Student: The target is RNA polymerase factor sigma-70 from Clostridium, possibly one domain of it: MDFNYVEELVYKCRSGDKLSKEKLAQEFRPLIINISKRTFIDGYEIHDLHNECYKSLFKCLELYNLDKHRFVAYATNAIKNNMNDLIKGTY

The starting antibody Fv, numbered sequentially along each chain, is: VH: QVQLQQSGAELVRPGTSVKISCKASGYTFTSYVIGWVKQRPGHGLEWIGDINPLKNAINYNEKFKGKATLTADTSSSTAYMQLSSLTSEDSAVYFCATSVPKREYWGQGTTLTVSS VL: DIQMTQSSSSFSVSLGDRTTITCKASEDIYNMLAWFQQKPGNAPRLLISGASNLLTGVPSRFSGSGSGKDYTLSITSLQTEDVATYYCQQFTSITETFGGGTKLEIK

Folding the sequences together gives this model.
């Protein structure tokens, strides 16, 4: 994942470019697949887990401050924290 | 029954290439990734990479970029790993694996011996 | 890459005993940890994922715990079929990594 390319995609997404949003999702797909493939939560199919990760990514895109440092670190931590909350909240 | 059946043992010379197959049955091949793992004698396990057969989306361990090439043939439900420019460091048992809900299935392993 | 350290390479244990195997990550792995069992000549078997979730068909004498960087596999009332090498593995990053393994041996 190229951090500078991701920052460029985030900037374009915030300017309304839908193609950049799809490309941003593609950049995070390897992480999302890896986290999801061994995560087992009652009531969640693999596609549900992917969807939860993409929701976190796009919420980060909505909330990200372009004057802050690195979107990759911000979004990665949010995706991992959300998935960990789902793992712990299996009750 | 989910099964991953790997191709047989290989004895090859340094500098050549080999292609190991992993035939899947008993589940929808395109719904789950196939992962590949290396185990050298007396060593632990190393993850090589994963392939999503539906989208040809591949994740590689950086150590294996240029060494391993992952492919999948959806018509035969078979994943492949090609190892190139073989050296003695490539002598190992290689496994394929897939995770489905609450279960993980592994192939039986393919022993590769690279002998000068 | 995230380094996974299993501090003990082997234990000698008695049948019926309780034993624990530890695994330390170089950074937080968010409970995205798996435990594998491997017997000689066989493929690894996934026992536990998500740090504490037992897979189907795994005996209840196996349990997992931990958070952050520190994780533990426990086996209560050790049986002969539990003699194996145990690996931890993180799946929180793009590159998966395994611990070096811990071999259980019978006294």

Tutor: Every structure and outcome here is predicted, and none rests on measurement.

Student: What would you expect light S49K/F91Y to do to binding?

Tutor: Probably weaken it greatly. In the starting design, light framework Ser49 hydrogen-bonds to the target's Arg38 backbone and touches Phe40, while light Phe91 in CDR-L3 lies against target Ile35 and Arg38. The variant has no reliable pose. Lysine near arginine could be repelled, but the two replacements cannot be separated.

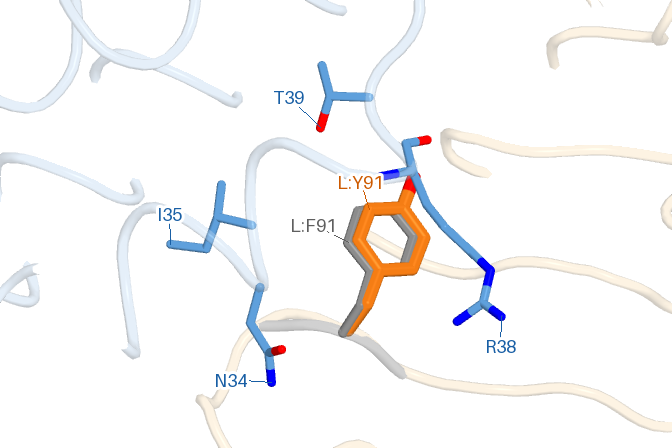
Light F91Y is overlaid on the earlier pose near target Ile35 and Arg38, with the old side chain gray, the new orange and the target blue. Each close-up shows one of several predicted models, with close polar atoms joined by dashes; the text follows the consensus of the predictions, so the two can differ.

Student: Does the light I94M variant bind less well than the parent sequence?

Tutor: No, it is predicted to bind better. Like isoleucine, methionine at this CDR-L3 position touches target Pro30 and Leu31 and makes a backbone hydrogen bond to Asn34. It also reaches target Met1, so its longer, flexible side chain may cover this hydrophobic patch better. The replacement is kept.

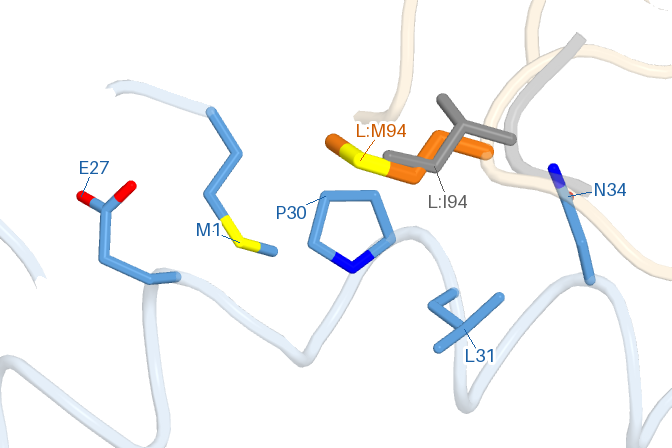
Light I94M is shown with target Met1, Pro30, Leu31 and Asn34.

Student: Is heavy S99T/light T92R bad news for binding?

Tutor: Yes, predicted binding suffers badly. Heavy Ser99 in CDR-H3 normally bonds to the target's Lys37 backbone and touches Phe40, and the light Thr92 backbone bonds to target Lys80. No dependable pose emerges. Arginine beside that lysine may clash in charge, or threonine may crowd its site.

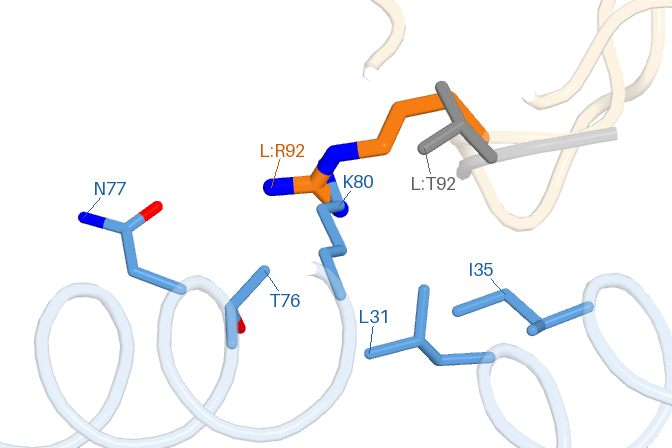
Light T92R is overlaid on the earlier pose near target Asn77 and Lys80.

Student: What is the expected outcome of heavy S99H/light Q89I?

Tutor: Probably much diminished binding. Heavy His99 rests against target Lys37 and Arg38 without serine's hydrogen bond or Phe40 contact. Light Gln89 hydrogen-bonds to target Arg38, whereas isoleucine only grazes it. Contacts with target Pro30 and Asn34 also go. Removing either polar partner could be responsible.

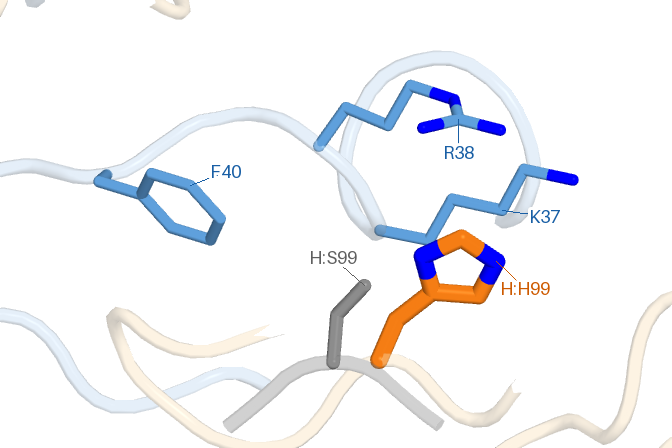
Heavy S99H is shown with target Lys37, Arg38 and Phe40.

Student: What should heavy N52Y/A57V do to binding?

Tutor: Probably strengthen it. In CDR-H2, Asn52 has no consistent contact and Ala57 only brushes target Arg29. Now heavy Tyr52 meets target Ile33 and His50, and heavy Val57 meets Arg29 and Ile33. Covering exposed Ile33 plausibly outweighs losing light Met94's backbone bond to target Asn34. Both replacements enter the parent sequence, sharing the credit.

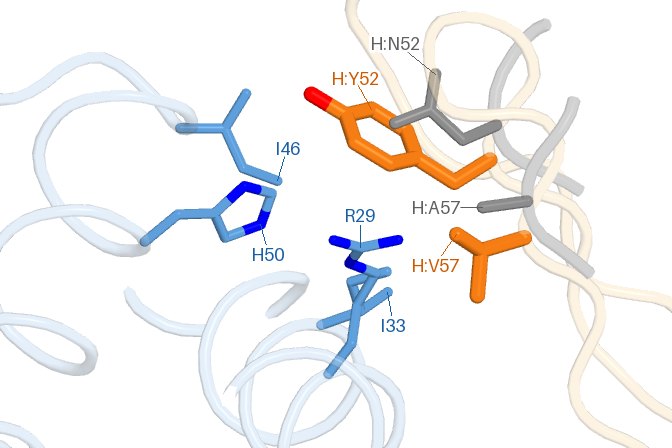
Heavy N52Y/A57V is shown with target Arg29, Ile33 and His50.

Student: Does heavy D50K/light Y30L bind less well than the parent sequence?

Tutor: Yes, far less well in the prediction, with no reliable pose. Heavy Asp50 in CDR-H2 forms a salt bridge with target Lys37, which lysine would likely repel. Light Tyr30 in CDR-L1 hydrogen-bonds to target Asn77 and spans Lys80, Asn81 and Asn84, and leucine lacks its ring and hydroxyl. Either could matter.

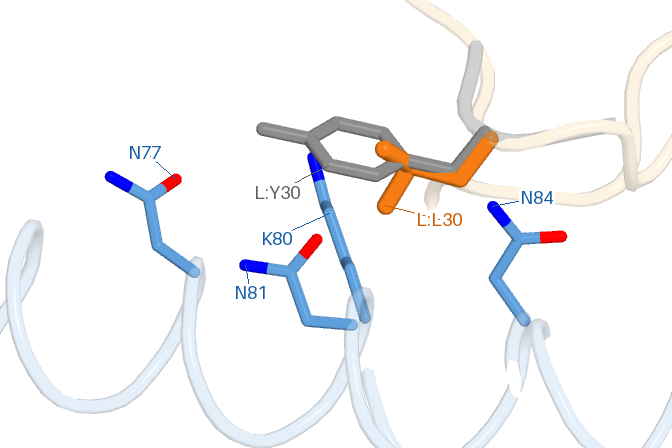
Light Y30L is overlaid on the earlier pose near target Asn77, Lys80, Asn81 and Asn84.

Student: Is light F91W bad news?

Tutor: Yes, modelled binding falls. Tryptophan keeps phenylalanine's contacts with target Ile35 and Arg38 and adds hydrogen bonds to Asn34 and the Ile35 backbone. However, light Phe36 loses touch with target Arg38. The larger ring may disturb the residues surrounding that arginine.

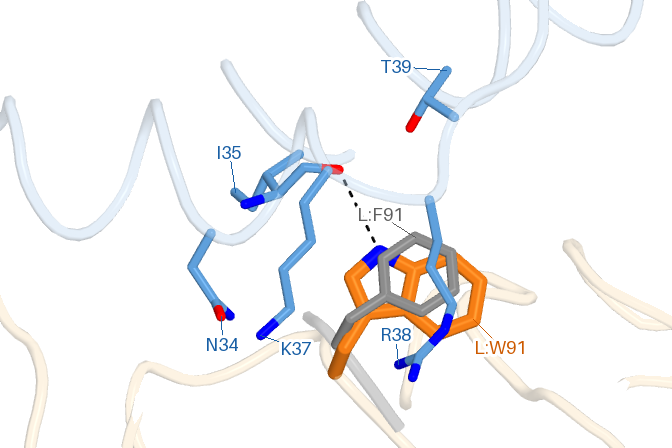
Light F91W is shown with target Asn34, Ile35 and Arg38.

Student: What is the expected outcome of heavy Y32I/light F91I?

Tutor: Probably greatly diminished binding. Heavy Tyr32 in CDR-H1 lies against target Ile46, which isoleucine hardly reaches. Light Ile91 leaves target Ile35 and only skims Asn34 and Arg38, and light Ser49 loses its backbone partner at Arg38. Branched side chains seem poor substitutes for one or both rings.

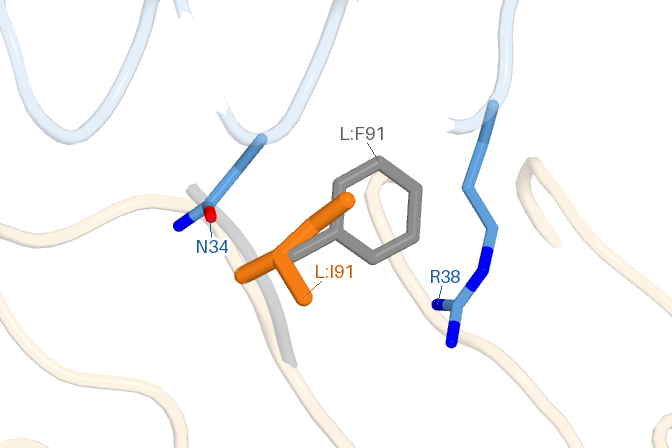
Light F91I is shown near target Asn34 and Arg38, with the old binder overlaid on the new pose.

Student: What would heavy V57M/light Y30L do?

Tutor: Probably weaken binding sharply. Heavy Met57 retains valine's contacts with target Arg29 and Ile33. Light Leu30 touches target Asn77 and Lys80 and gains a backbone bond to Asn84, but loses the Asn77 hydrogen bond and Asn81 contact. Neighboring light Asn31 also releases target Asn84. I suspect the leucine, although it is not isolated.

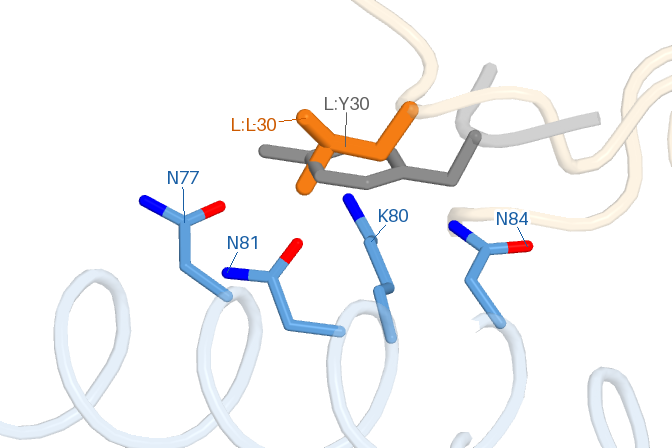
Light Y30L is shown with target Asn77, Lys80, Asn81 and Asn84.

Student: Does heavy D50N/P101L bind less well than the parent sequence?

Tutor: Yes, predicted binding is far poorer, and the pose is uncertain. Asparagine cannot reproduce heavy Asp50's salt bridge with target Lys37. Heavy Pro101 only brushes target Phe40 and Glu45, but leucine could alter the shape of CDR-H3. The cause remains unresolved.

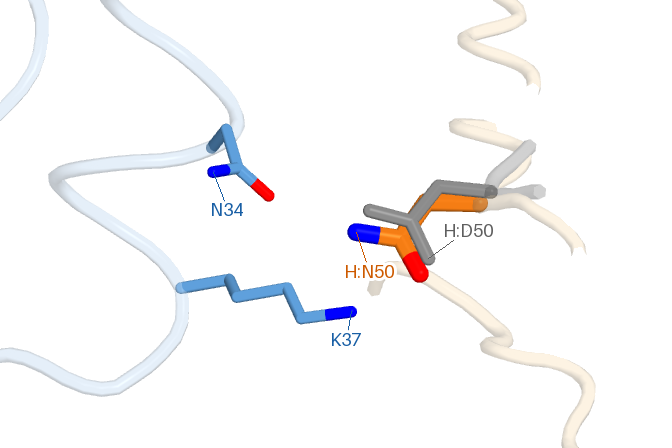
Heavy D50N is overlaid on the earlier pose near target Asn34 and Lys37.

Student: Is light N31Y bad news?

Tutor: Yes, computed binding drops. Light Asn31 sits against target Asn84 and hydrogen-bonds to it, while tyrosine merely grazes Asn84 and Lys88. Light Tyr30 trades its packing on Asn84 for a backbone bond, and light Met32 leaves target Met83. A compact polar side chain appears to fit better.

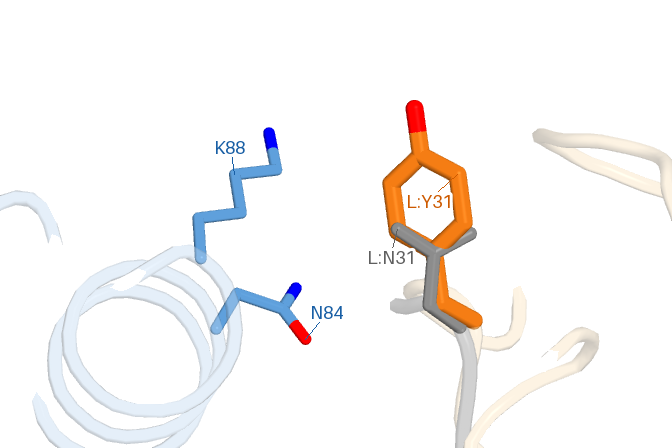
Light N31Y is shown with target Asn84 and Lys88.

Student: What is the expected outcome of light F91I alone?

Tutor: Probably much diminished binding. Isoleucine touches target Lys37 and Arg38 and makes a backbone bond to Asn34, but gives up Ile35. Target Arg38 also loses its salt bridge with light Glu96 and its backbone bond with light Ser49. Phenylalanine's flat ring may position the arginine for those partners.

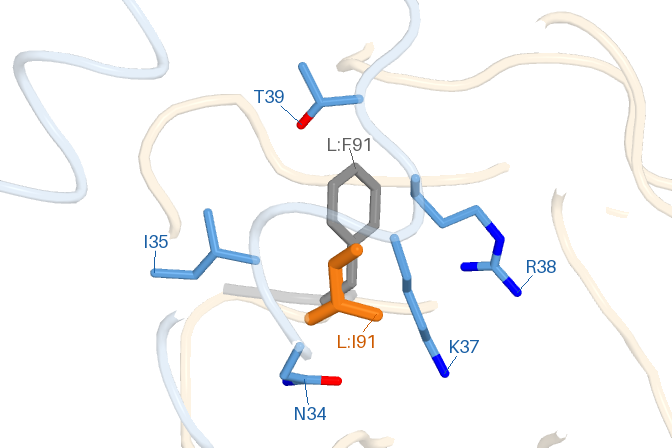
Light F91I is shown with target Asn34, Ile35, Lys37 and Arg38.

Student: What should heavy V57T do to binding?

Tutor: Probably nothing. Threonine has much the same shape as valine, keeps target Arg29 and Ile33, and adds Pro30, while heavy Lys55 meets Arg29. This site seems to tolerate a hydroxyl. The parent sequence keeps valine.

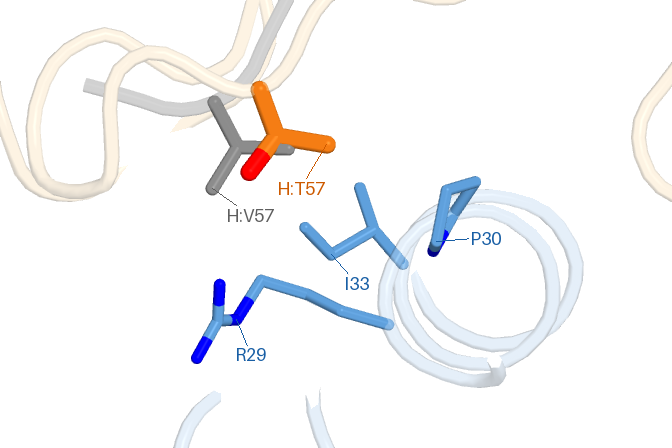
Heavy V57T is shown with target Arg29, Pro30 and Ile33.

Student: Does light S93K bind less well than the parent sequence?

Tutor: Yes, much less well by prediction. Both residues make the same CDR-L3 backbone bond to target Asn34, and heavy Asn59 even gains a bond to the target's Pro30 backbone. The contacts do not explain the loss, though added positive charge near target Lys80 might contribute.

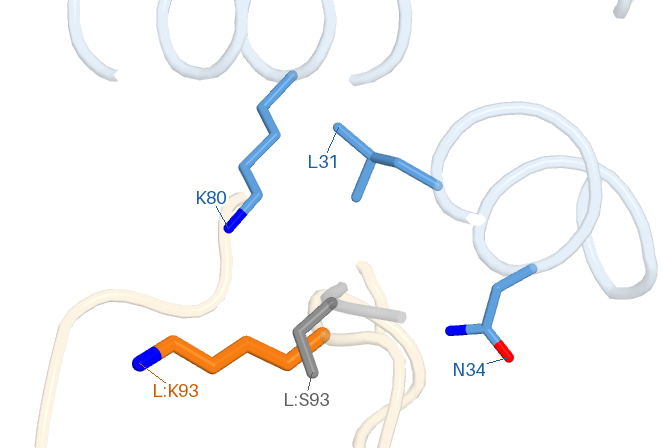
Light S93K is shown with target Leu31, Asn34 and Lys80.

Student: Is heavy P101K/light E96D bad news?

Tutor: No, it is good news: predicted binding rises. Light Asp96 in CDR-L3 preserves glutamate's salt bridges with target Lys37 and Arg38 and adds a hydrogen bond to Asn34. Heavy Lys101 only brushes target Glu45, but heavy Lys55, Asn59 and Lys102 gain contacts with target Arg29, Pro30 and Phe40, respectively. The shorter acid may seat better, though neither replacement is isolated. Both are kept.

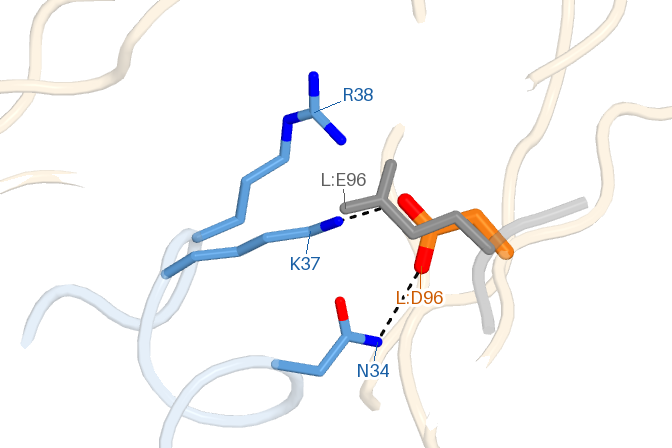
Light E96D is shown with target Asn34, Lys37 and Arg38.

Student: What is the expected outcome of heavy D50W?

Tutor: Probably unchanged binding. Tryptophan forfeits the salt bridge with target Lys37 but covers Pro30, Ile33, Asn34 and Lys37 and hydrogen-bonds to Asn34. Heavy Lys55, Val57 and Asn59 lose contacts with target Arg29 or Pro30. Gains and losses seem to cancel, so that bridge looks replaceable. Aspartate stays.

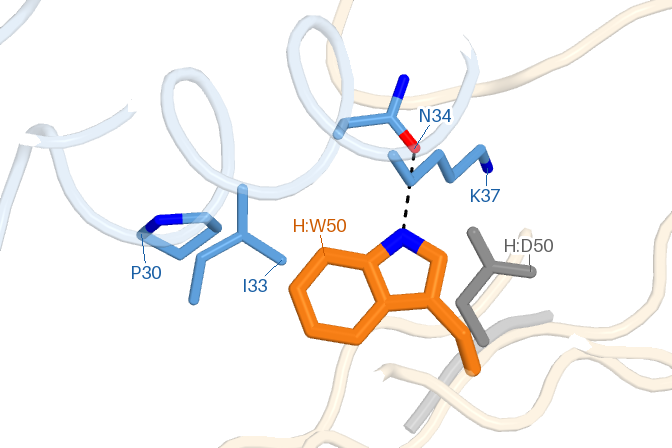
Heavy D50W is shown with target Pro30, Ile33, Asn34 and Lys37.

Student: What would heavy K102W/light L55I do?

Tutor: Probably nothing to binding strength. Heavy Trp102 keeps lysine's contact with target Phe40 and adds Ile41, and light Ile55 in CDR-L2 touches Phe40 as leucine does. Light Asn53 loses its bond to the target's Phe40 backbone, perhaps offsetting the extra surface. Neither replacement is kept.

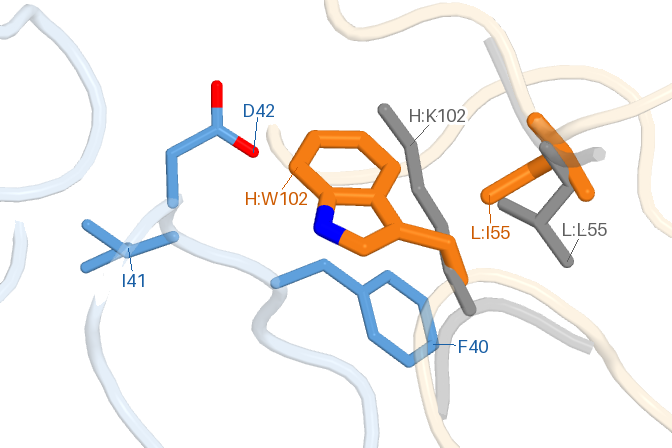
Heavy K102W/light L55I is shown with target Phe40, Ile41 and Asp42.

Student: Does heavy Y32V/light F91Y bind less well than the parent sequence?

Tutor: Yes, it is predicted to bind less well. Heavy Val32 loses tyrosine's contact with target Ile46. Light Tyr91 retains target Ile35 and Arg38 and adds a bond to the Arg38 backbone. The lost Ile46 contact is the more visible explanation, but Tyr91 may also carry a cost.

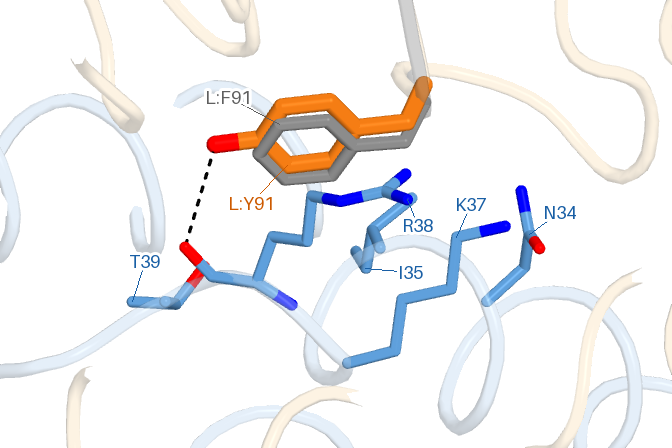
Light F91Y is shown with target Ile35 and Arg38.

Student: Which design is best overall?

Tutor: The one carrying heavy N52Y/A57V/P101K and light I94M/E96D, predicted to bind far better than the start, with a reliably modelled interface: VH: QVQLQQSGAELVRPGTSVKISCKASGYTFTSYVIGWVKQRPGHGLEWIGDIYPLKNVINYNEKFKGKATLTADTSSSTAYMQLSSLTSEDSAVYFCATSVKKREYWGQGTTLTVSS VL: DIQMTQSSSSFSVSLGDRTTITCKASEDIYNMLAWFQQKPGNAPRLLISGASNLLTGVPSRFSGSGSGKDYTLSITSLQTEDVATYYCQQFTSMTDTFGGGTKLEIK

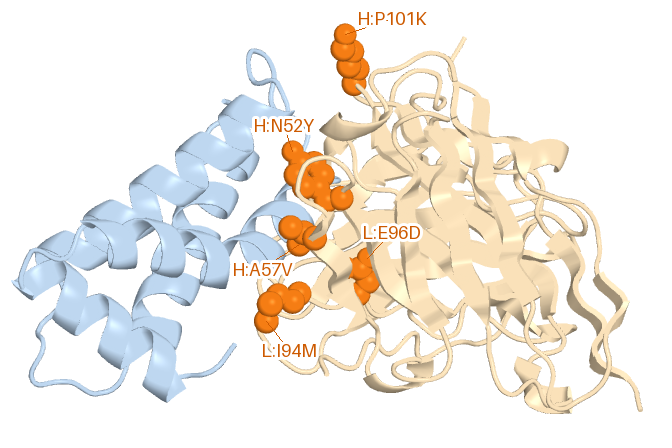
The final complex has the target in pale blue, the binder in pale orange and the side chains that differ from the start as orange spheres.

Student: What does this target want from a binder?

Tutor: The predictions favor surrounding target Lys37 and Arg38 with acids and hydrogen-bonding partners: light Asp96, Gln89 and Ser49, and heavy Asp50 and Glu104, although tryptophan can stand in at heavy 50. They favor phenylalanine at light 91 over both isoleucine and tryptophan.

On the target's helical patch from Arg29 to Ile33, they favor nonpolar cover from light Met94, heavy Tyr52 and a small branched residue at heavy 57. Heavy Tyr32 covers target Ile46, and light Tyr30 and Asn31 supply a ring and a compact amide for the helix from Asn77 to Asn84. Contacts around target Phe40 allow some variation.

The predictions disfavor lysine at light 93 and tyrosine at light 31. Paired replacements also suggest, less firmly, avoiding positive charge at light 49, light 92 and heavy 50, enlarging heavy Ser99, or removing the rings at heavy 32 and light 30.